# Mutating a minibinder against a Ferroglobus DUF35 protein

The target was a DUF35 domain-containing protein from Ferroglobus.

Target sequence: MKIMEVPPRYPNFEQTAIKKFWDSLKEKKLLATKCSECGKIEFPPKIVCTSCYSDKMEWTELPKRGRIYSFTEMHVVPTGFKPPLTVAVVELENGVRLFSYVVNARFEELNVGDEVEIDFQEINWYDYKKHPYFVFRKI

Starting binder: HPRRRYRIEHFHNLDDAIRLLVVEIEADQEEVTIEVNGYTFFLELDSEEDYVKIKVTDADGEIVARARSSLEDVN

Modelled complex:
Amino acid sequence: MKIMEVPPRYPNFEQTAIKKFWDSLKEKKLLATKCSECGKIEFPPKIVCTSCYSDKMEWTELPKRGRIYSFTEMHVVPTGFKPPLTVAVVELENGVRLFSYVVNARFEELNVGDEVEIDFQEINWYDYKKHPYFVFRKI
Amino acid sequence: HPRRRYRIEHFHNLDDAIRLLVVEIEADQEEVTIEVNGYTFFLELDSEEDYVKIKVTDADGEIVARARSSLEDVN
Repeated sequence: MKIMEVPPRYPNFEQTAIKKFWDSLKEKKLLATKCSECGKIEFPPKIVCTSCYSDKMEWTELPKRGRIYSFTEMHVVPTGFKPPLTVAVVELENGVRLFSYVVNARFEELNVGDEVEIDFQEINWYDYKKHPYFVFRKI
Repeated sequence: HPRRRYRIEHFHNLDDAIRLLVVEIEADQEEVTIEVNGYTFFLELDSEEDYVKIKVTDADGEIVARARSSLEDVN
């Protein structure tokens, strides 16, 4: 069993090795890093490949369409969020999986395999700071 | 007949943070119950549509989440 924090709690948008990722969201660009040695695409972006350990990582823009792999309606949510909160795991056209909110559909309007597109909006991160992030819109 | 193993991804609020729980299970039944971190997960497998329906309750039996997920065969 693995547990991962999604979305990041209290991101440091400025003092981070992946500042370019955070800055690019302000221009509605969703970036990952790709290993030039083995071709693995890392999201969240990483400066070292988790497969071959190369430090030859290049910034690349992700596809903006995918299909819902899973989705959850949460009734008990963290501070700063309003229940119910609908989130999804989306598999992009290139096989990368992303997690974020679904902003234009209720749980009853969604199903596994539904096509979504990535959009961008300002998020109030746990009532800490506002910063753009990607979200999912059902097509 | 082959055993089906599934990878299940589910969000829950743990320690005032949204967390992704990733679990691999063996399921040869249409209904499975799992207890994790004080929550009870009720799984209903829908083989005709290749997804699982999930209901999650807390220790008091209150529904805290519901989900649907792809069935990913990890054999």

All structures and binding effects here were predicted by computation, not measured.

## Val22 to Leu, Ala65 to Arg

This mutant ranked far lower than the starting template. Binder Val22 had made no lasting contact, while Ala65 grazed the target from Thr72 to His75. With the larger side chains, no reliable binding pose emerged, and either could have been responsible.

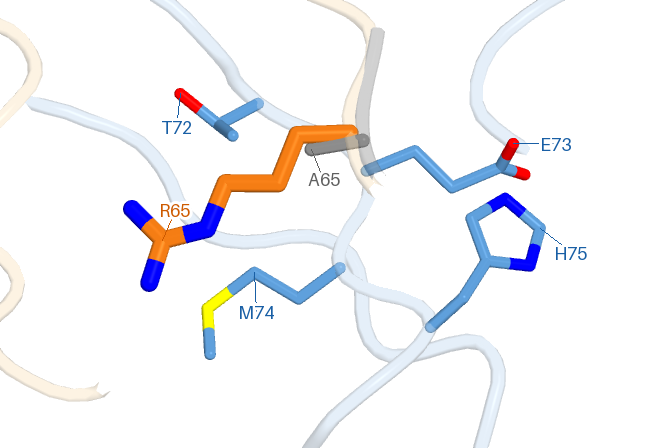
Ala65 to Arg beside target Thr72, Glu73, Met74 and His75, with the old side chain gray, the new one orange and target residues blue. In every panel, a dashed line is a polar contact in that particular model; the text follows the consensus of the predictions, so the two can differ.

## Arg66 to Met

Methionine here weakened the modelled interaction. Arg66, on the binder's sixth strand, had paired its backbone with target Glu73, leaned on Phe107 and formed salt bridges to Glu73 and Glu108. Uncharged methionine lost these, and its backbone bonded to target His75 instead, suggesting that arginine held the strands in register.

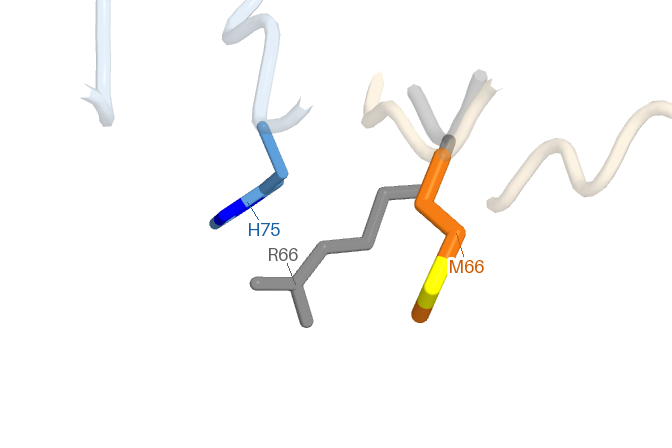
Arg66 to Met near target His75, with the old binder overlaid on the new pose.

## Glu9 to Asp, Arg68 to Glu

The pair ranked worse. Binder Glu9, on the first strand, had touched target Tyr69 and Val89 and formed a salt bridge with Arg97. Aspartate kept none of this as the pose shifted, perhaps being too short. Binder Glu68 retained arginine's contacts with target Phe71, making position 9 the likelier cause.

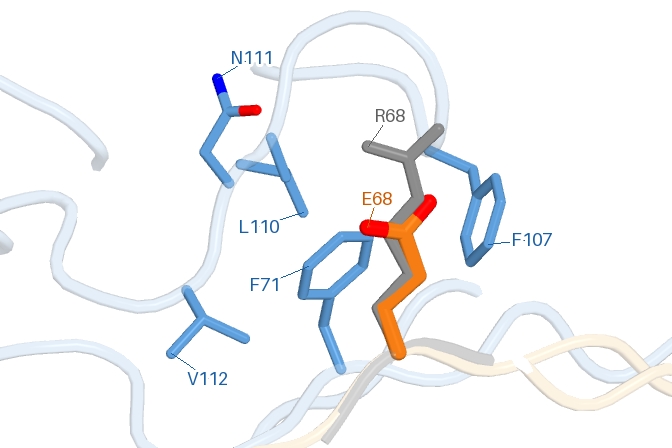
Arg68 to Glu near target Phe71, Phe107 and Val112.

## Val22 to Met

On its own, this mutation ranked far lower and left no trustworthy pose. Contacts did not explain it, since valine had no persistent ones. Leucine here had accompanied a similar collapse, so larger side chains may have disturbed the binder's second strand.

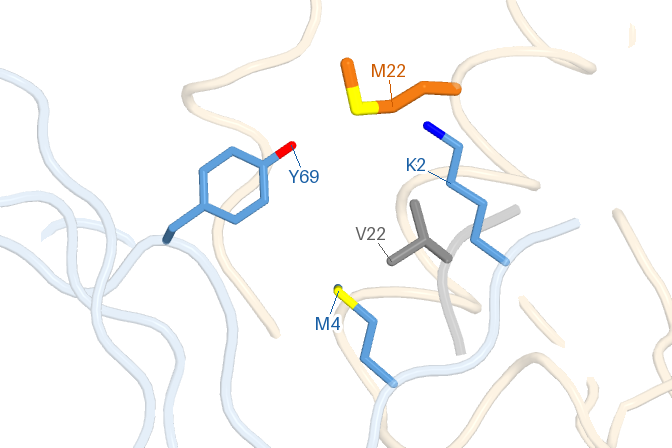
Val22 to Met near target Lys2, Met4 and Tyr69, with the mutant overlaid on the earlier pose.

## Arg66 to His, Ser69 to Gln

The modelled interaction became far weaker. Binder His66 lost arginine's salt bridges and paired with target His75, while binder position 69 moved from target Ser70 to Thr72. In this different pose, the strand appeared to have slid along the target.

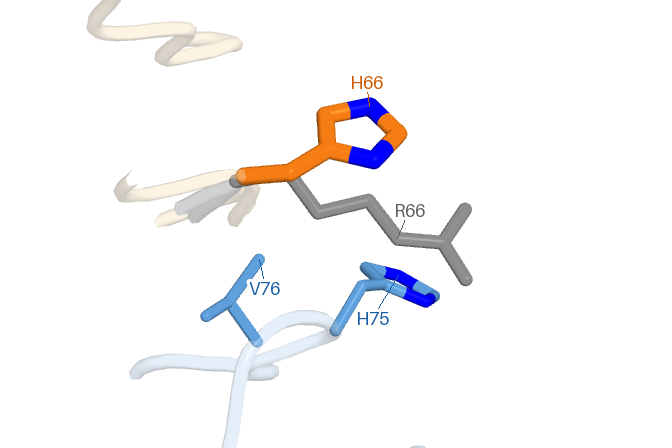
Arg66 to His near target His75 and Val76, with the old binder overlaid on the new pose.

## Arg7 to Met, Val64 to Ile

This mutant ranked much worse, although it removed a positive charge close to target Arg97. Binder Ile64 preserved valine's contacts with target His75 and Val76. The pose shifted, however, breaking binder Glu9's salt bridge and a hydrogen bond from binder Ser70 to target Tyr69. Those losses may have outweighed any relief from repulsion.

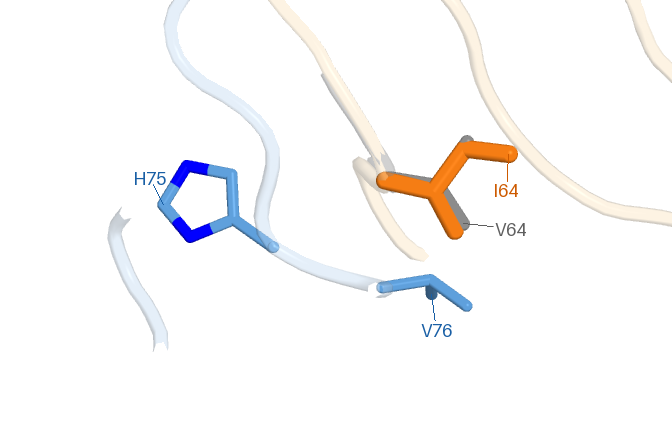
Val64 to Ile beside target His75 and Val76.

## His10 to Phe, Ser69 to Ala

These mutations ranked higher and became the template. Binder His10 had brushed target Thr72; phenylalanine also lightly reached Ser70 and Val89. Binder Ala69 rested on target Ser70, as serine had. In a shifted pose, binder Phe11 gained a backbone hydrogen bond to target Thr72, and binder Leu14 met target Met74 and Phe81. The less polar pair may have seated the first strand better.

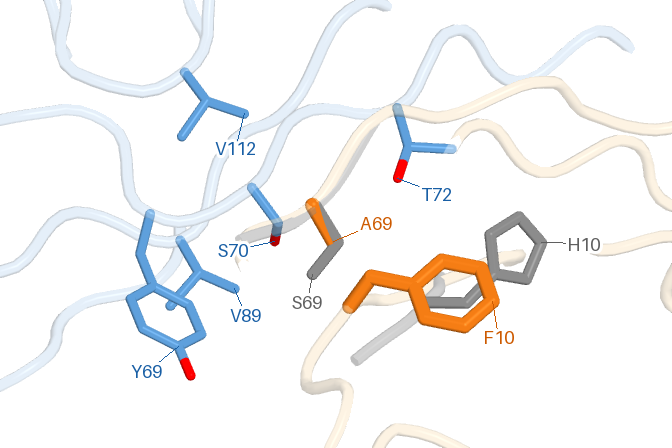
Ser69 to Ala and His10 to Phe near target Tyr69, Ser70, Thr72 and Val89.

## Leu14 to Val, Val64 to Ile

The ranking was about unchanged, and the template stayed. Shortening binder Leu14 withdrew it from a hydrophobic target patch including Met74, Pro78 and Phe81. Possibly in compensation, binder Asn13 engaged target Val76 through Pro78, and binder Ile64 added a backbone bond to Val76.

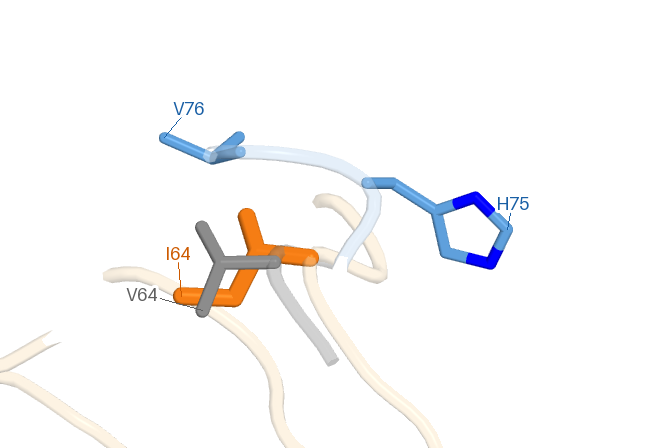
Val64 to Ile next to target His75 and Val76.

## Glu9 to Lys, Arg66 to Leu

Predicted binding weakened sharply, in a different pose. Binder Lys9 put a positive charge beside target Arg97, where glutamate had attracted it. Binder Leu66 lost the salt bridges and slipped from target Glu73 to His75, like methionine and histidine before it.

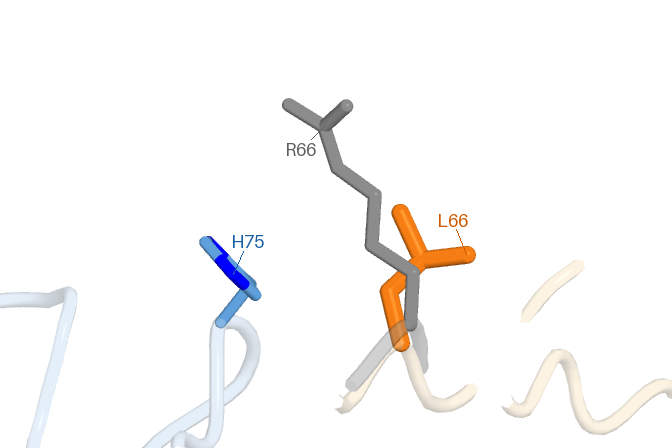
Arg66 to Leu near target His75, with the old binder overlaid on the new pose.

## Arg68 to Asn, Ser70 to Pro

Together these ranked lower. Binder Asn68 stayed paired with target Phe71 but no longer reached Phe107. Binder Ser70 had hydrogen-bonded to the backbone of target Tyr69. Proline, lacking an amide hydrogen and a hydroxyl, only rested against Tyr69 and Val112.

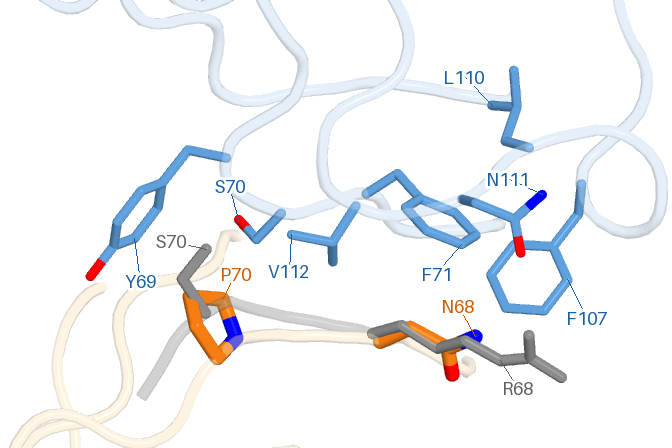
Arg68 to Asn and Ser70 to Pro near target Tyr69, Phe71, Phe107 and Val112.

## Arg68 to Asn

Alone, this mutation ranked level with the template and was not kept. Asparagine again held target Phe71 and released Phe107. That contact seemed dispensable, pointing to proline as the previous mutant's problem.

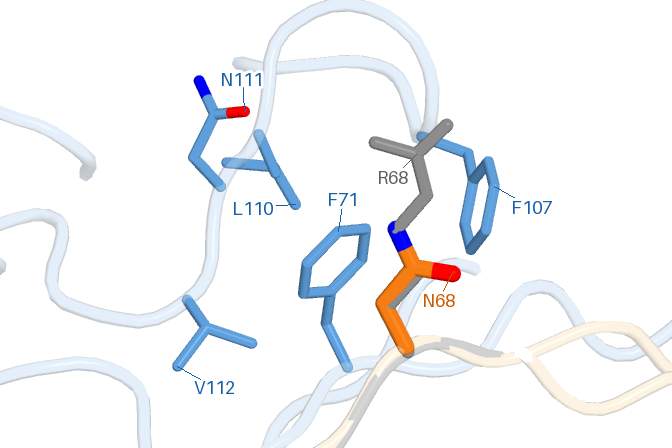
Arg68 to Asn near target Phe71, Phe107 and Val112.

## Phe11 to Ala

The modelled interaction hardly changed, so the template kept phenylalanine. Alanine lost touch with target Val89 but retained Phe99 and the backbone bond to Thr72. The ring apparently added little.

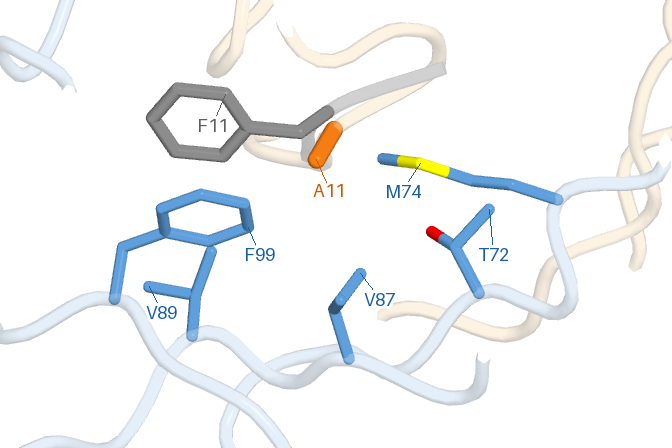
Phe11 to Ala near target Thr72, Val87, Val89 and Phe99.

## Glu49 to Arg, Tyr51 to Leu

This mutant ranked better and took over as template. Binder loop position 49 made no sustained contact with either side chain. On the fifth strand, Tyr51 had lost touch with target Val112 in the previous template, and leucine restored that contact. This hydrophobic match plausibly helped, though an effect of the charge reversal could not be excluded.

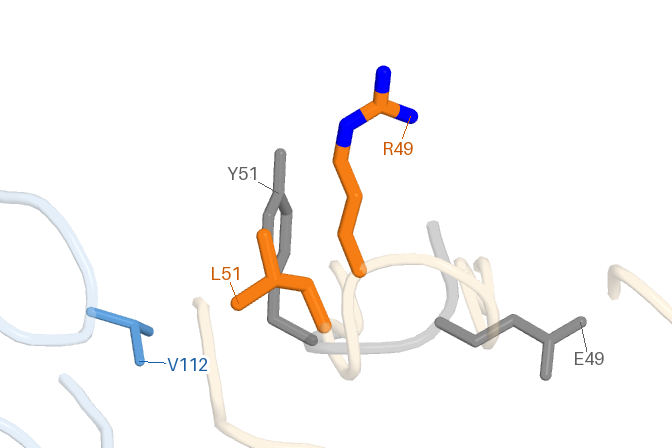
Tyr51 to Leu and Glu49 to Arg, with target Val112.

## Glu9 to Pro

Proline lowered the ranking. It kept glutamate's contact with target Tyr69 and backbone bond to target Ser70, but could not form the salt bridge to Arg97. Binder Leu14 also left its patch as Asn13 moved in. Every replacement for Glu9 had lost that bridge, a likely shared cost.

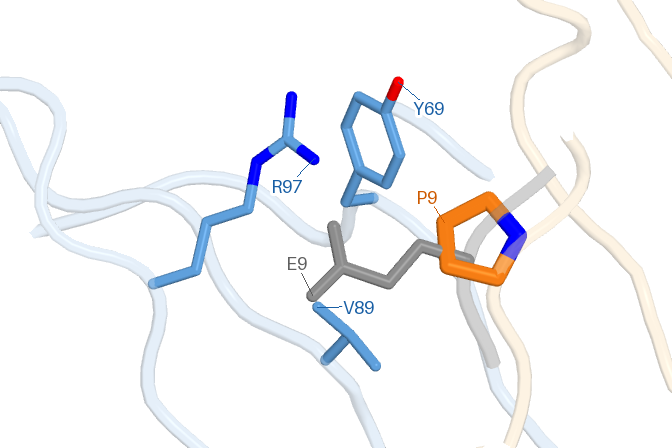
Glu9 to Pro near target Tyr69, Val89 and Arg97.

## Ser70 to Ile, Glu72 to Asn

Here the modelled interaction got weaker. Binder Ile70 kept backbone pairing with target Tyr69 and reached Val112, but lost serine's additional hydrogen bond. Binder Asn72, in a loop, still bonded to Tyr69 but gave up the salt bridge to target Arg97. Either polar loss could have mattered.

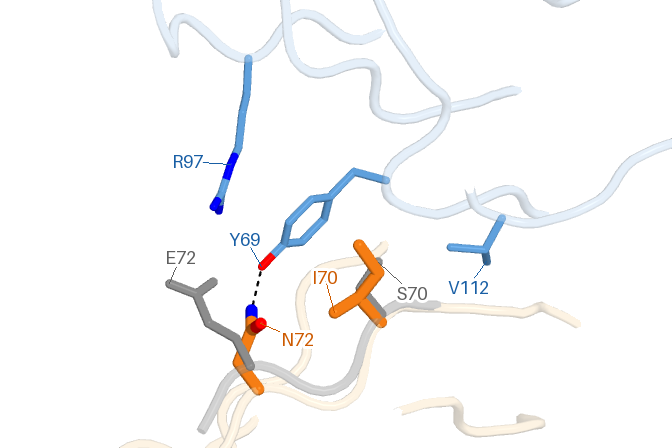
Ser70 to Ile and Glu72 to Asn near target Tyr69, Arg97 and Val112.

## Phe11 to Ala

On the template carrying Arg49 and Leu51, this mutation ranked higher and was adopted. Alanine kept the backbone bond to target Thr72 and traded Val89 and Phe99 for Val87. The pose shifted, with binder Asn13 engaging target Val76 through Pro78 as Leu14 withdrew. That exchange had also occurred without benefit, so it could not alone explain the gain. The mutation's value seemed to depend on its background.

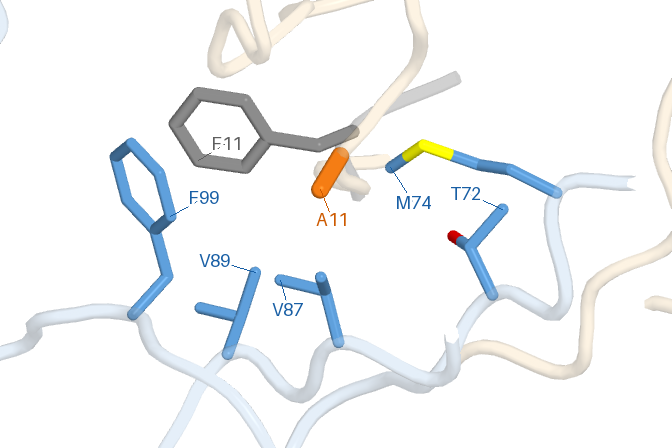
Phe11 to Ala beside target Thr72, Val87, Val89 and Phe99.

## Leu20 to Val, Phe41 to Trp

The result ranked far worse. Binder Leu20, on the second strand, had lain against target Val89 and Phe99, and the shorter valine lost that hydrophobic contact. Binder position 41 had no regular contact before or after, although bulky tryptophan might have strained the fold.

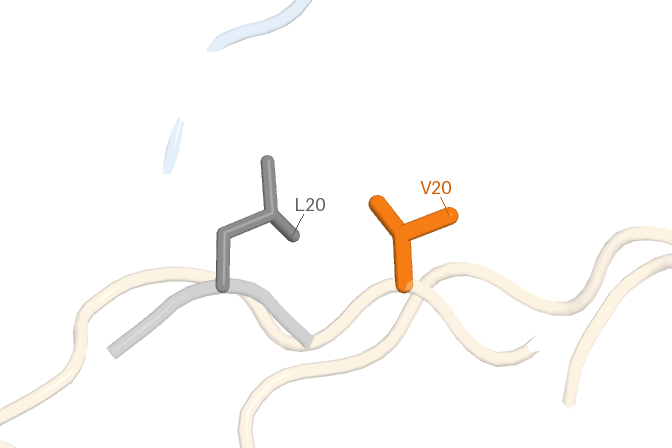
Leu20 to Val, with the old binder overlaid on the new pose and no target residue near enough to draw.

## Arg19 to Asn, Arg68 to Lys

This mutant ranked about the same, leaving the template in place. Binder Asn19 picked up target Val6, where arginine had made no stable contact. Binder Lys68, also long and positive, reproduced arginine's contacts with target Phe71 and Phe107.

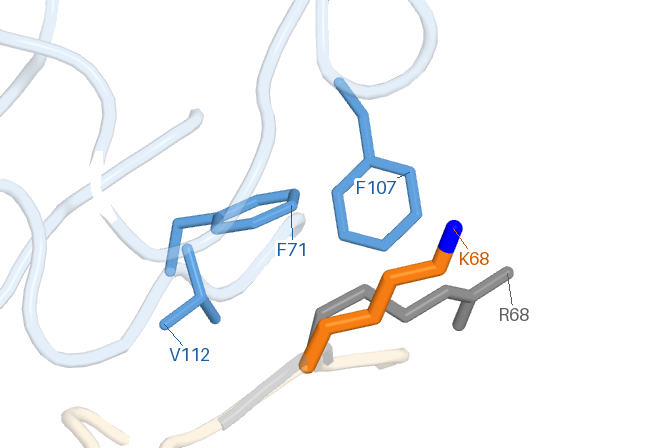
Arg68 to Lys near target Phe71, Phe107 and Val112.

## The final design and the target's preferences

The best design carried His10 to Phe, Phe11 to Ala, Glu49 to Arg, Tyr51 to Leu and Ser69 to Ala. It ranked far higher than the start, with a confidently predicted interface.

Final binder: HPRRRYRIEFAHNLDDAIRLLVVEIEADQEEVTIEVNGYTFFLELDSERDLVKIKVTDADGEIVARARASLEDVN

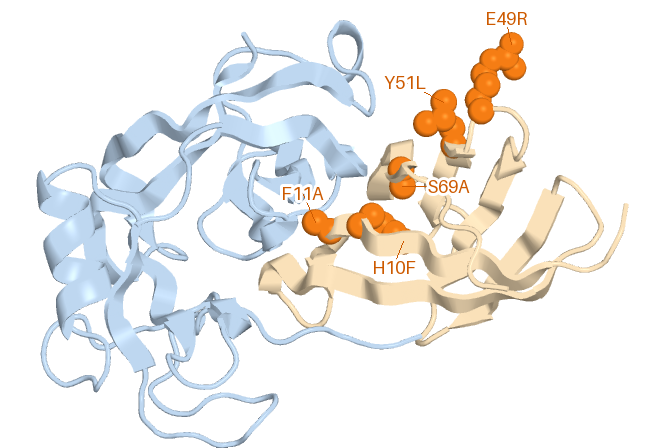
The final complex, with the target pale blue, the binder pale orange and the mutated side chains as orange spheres.

The predictions favored backbone pairing between binder positions 64 to 70 and the target stretch from Tyr69 to Val76. Binder Arg66 appeared to set that register through target Glu73 and Glu108, while binder Ser70 bonded to target Tyr69. Position 68 tolerated asparagine or lysine.

They also favored glutamates at binder positions 9 and 72, facing target Arg97, and leucines at 20 and 51, against target Val89, Phe99 and Val112. Binder Phe10 and Ala69 helped as a pair, and Ala11 helped in one background. Binder Asp16, bridging to target Arg9, and Ile18, on the hydrophobic patch, also contributed contacts but were never varied.

The predictions argued against replacing binder Arg66 or Glu9, enlarging Val22 or putting proline at 70. Shortening Leu20 and removing Arg7 looked risky too, though neither was tested alone.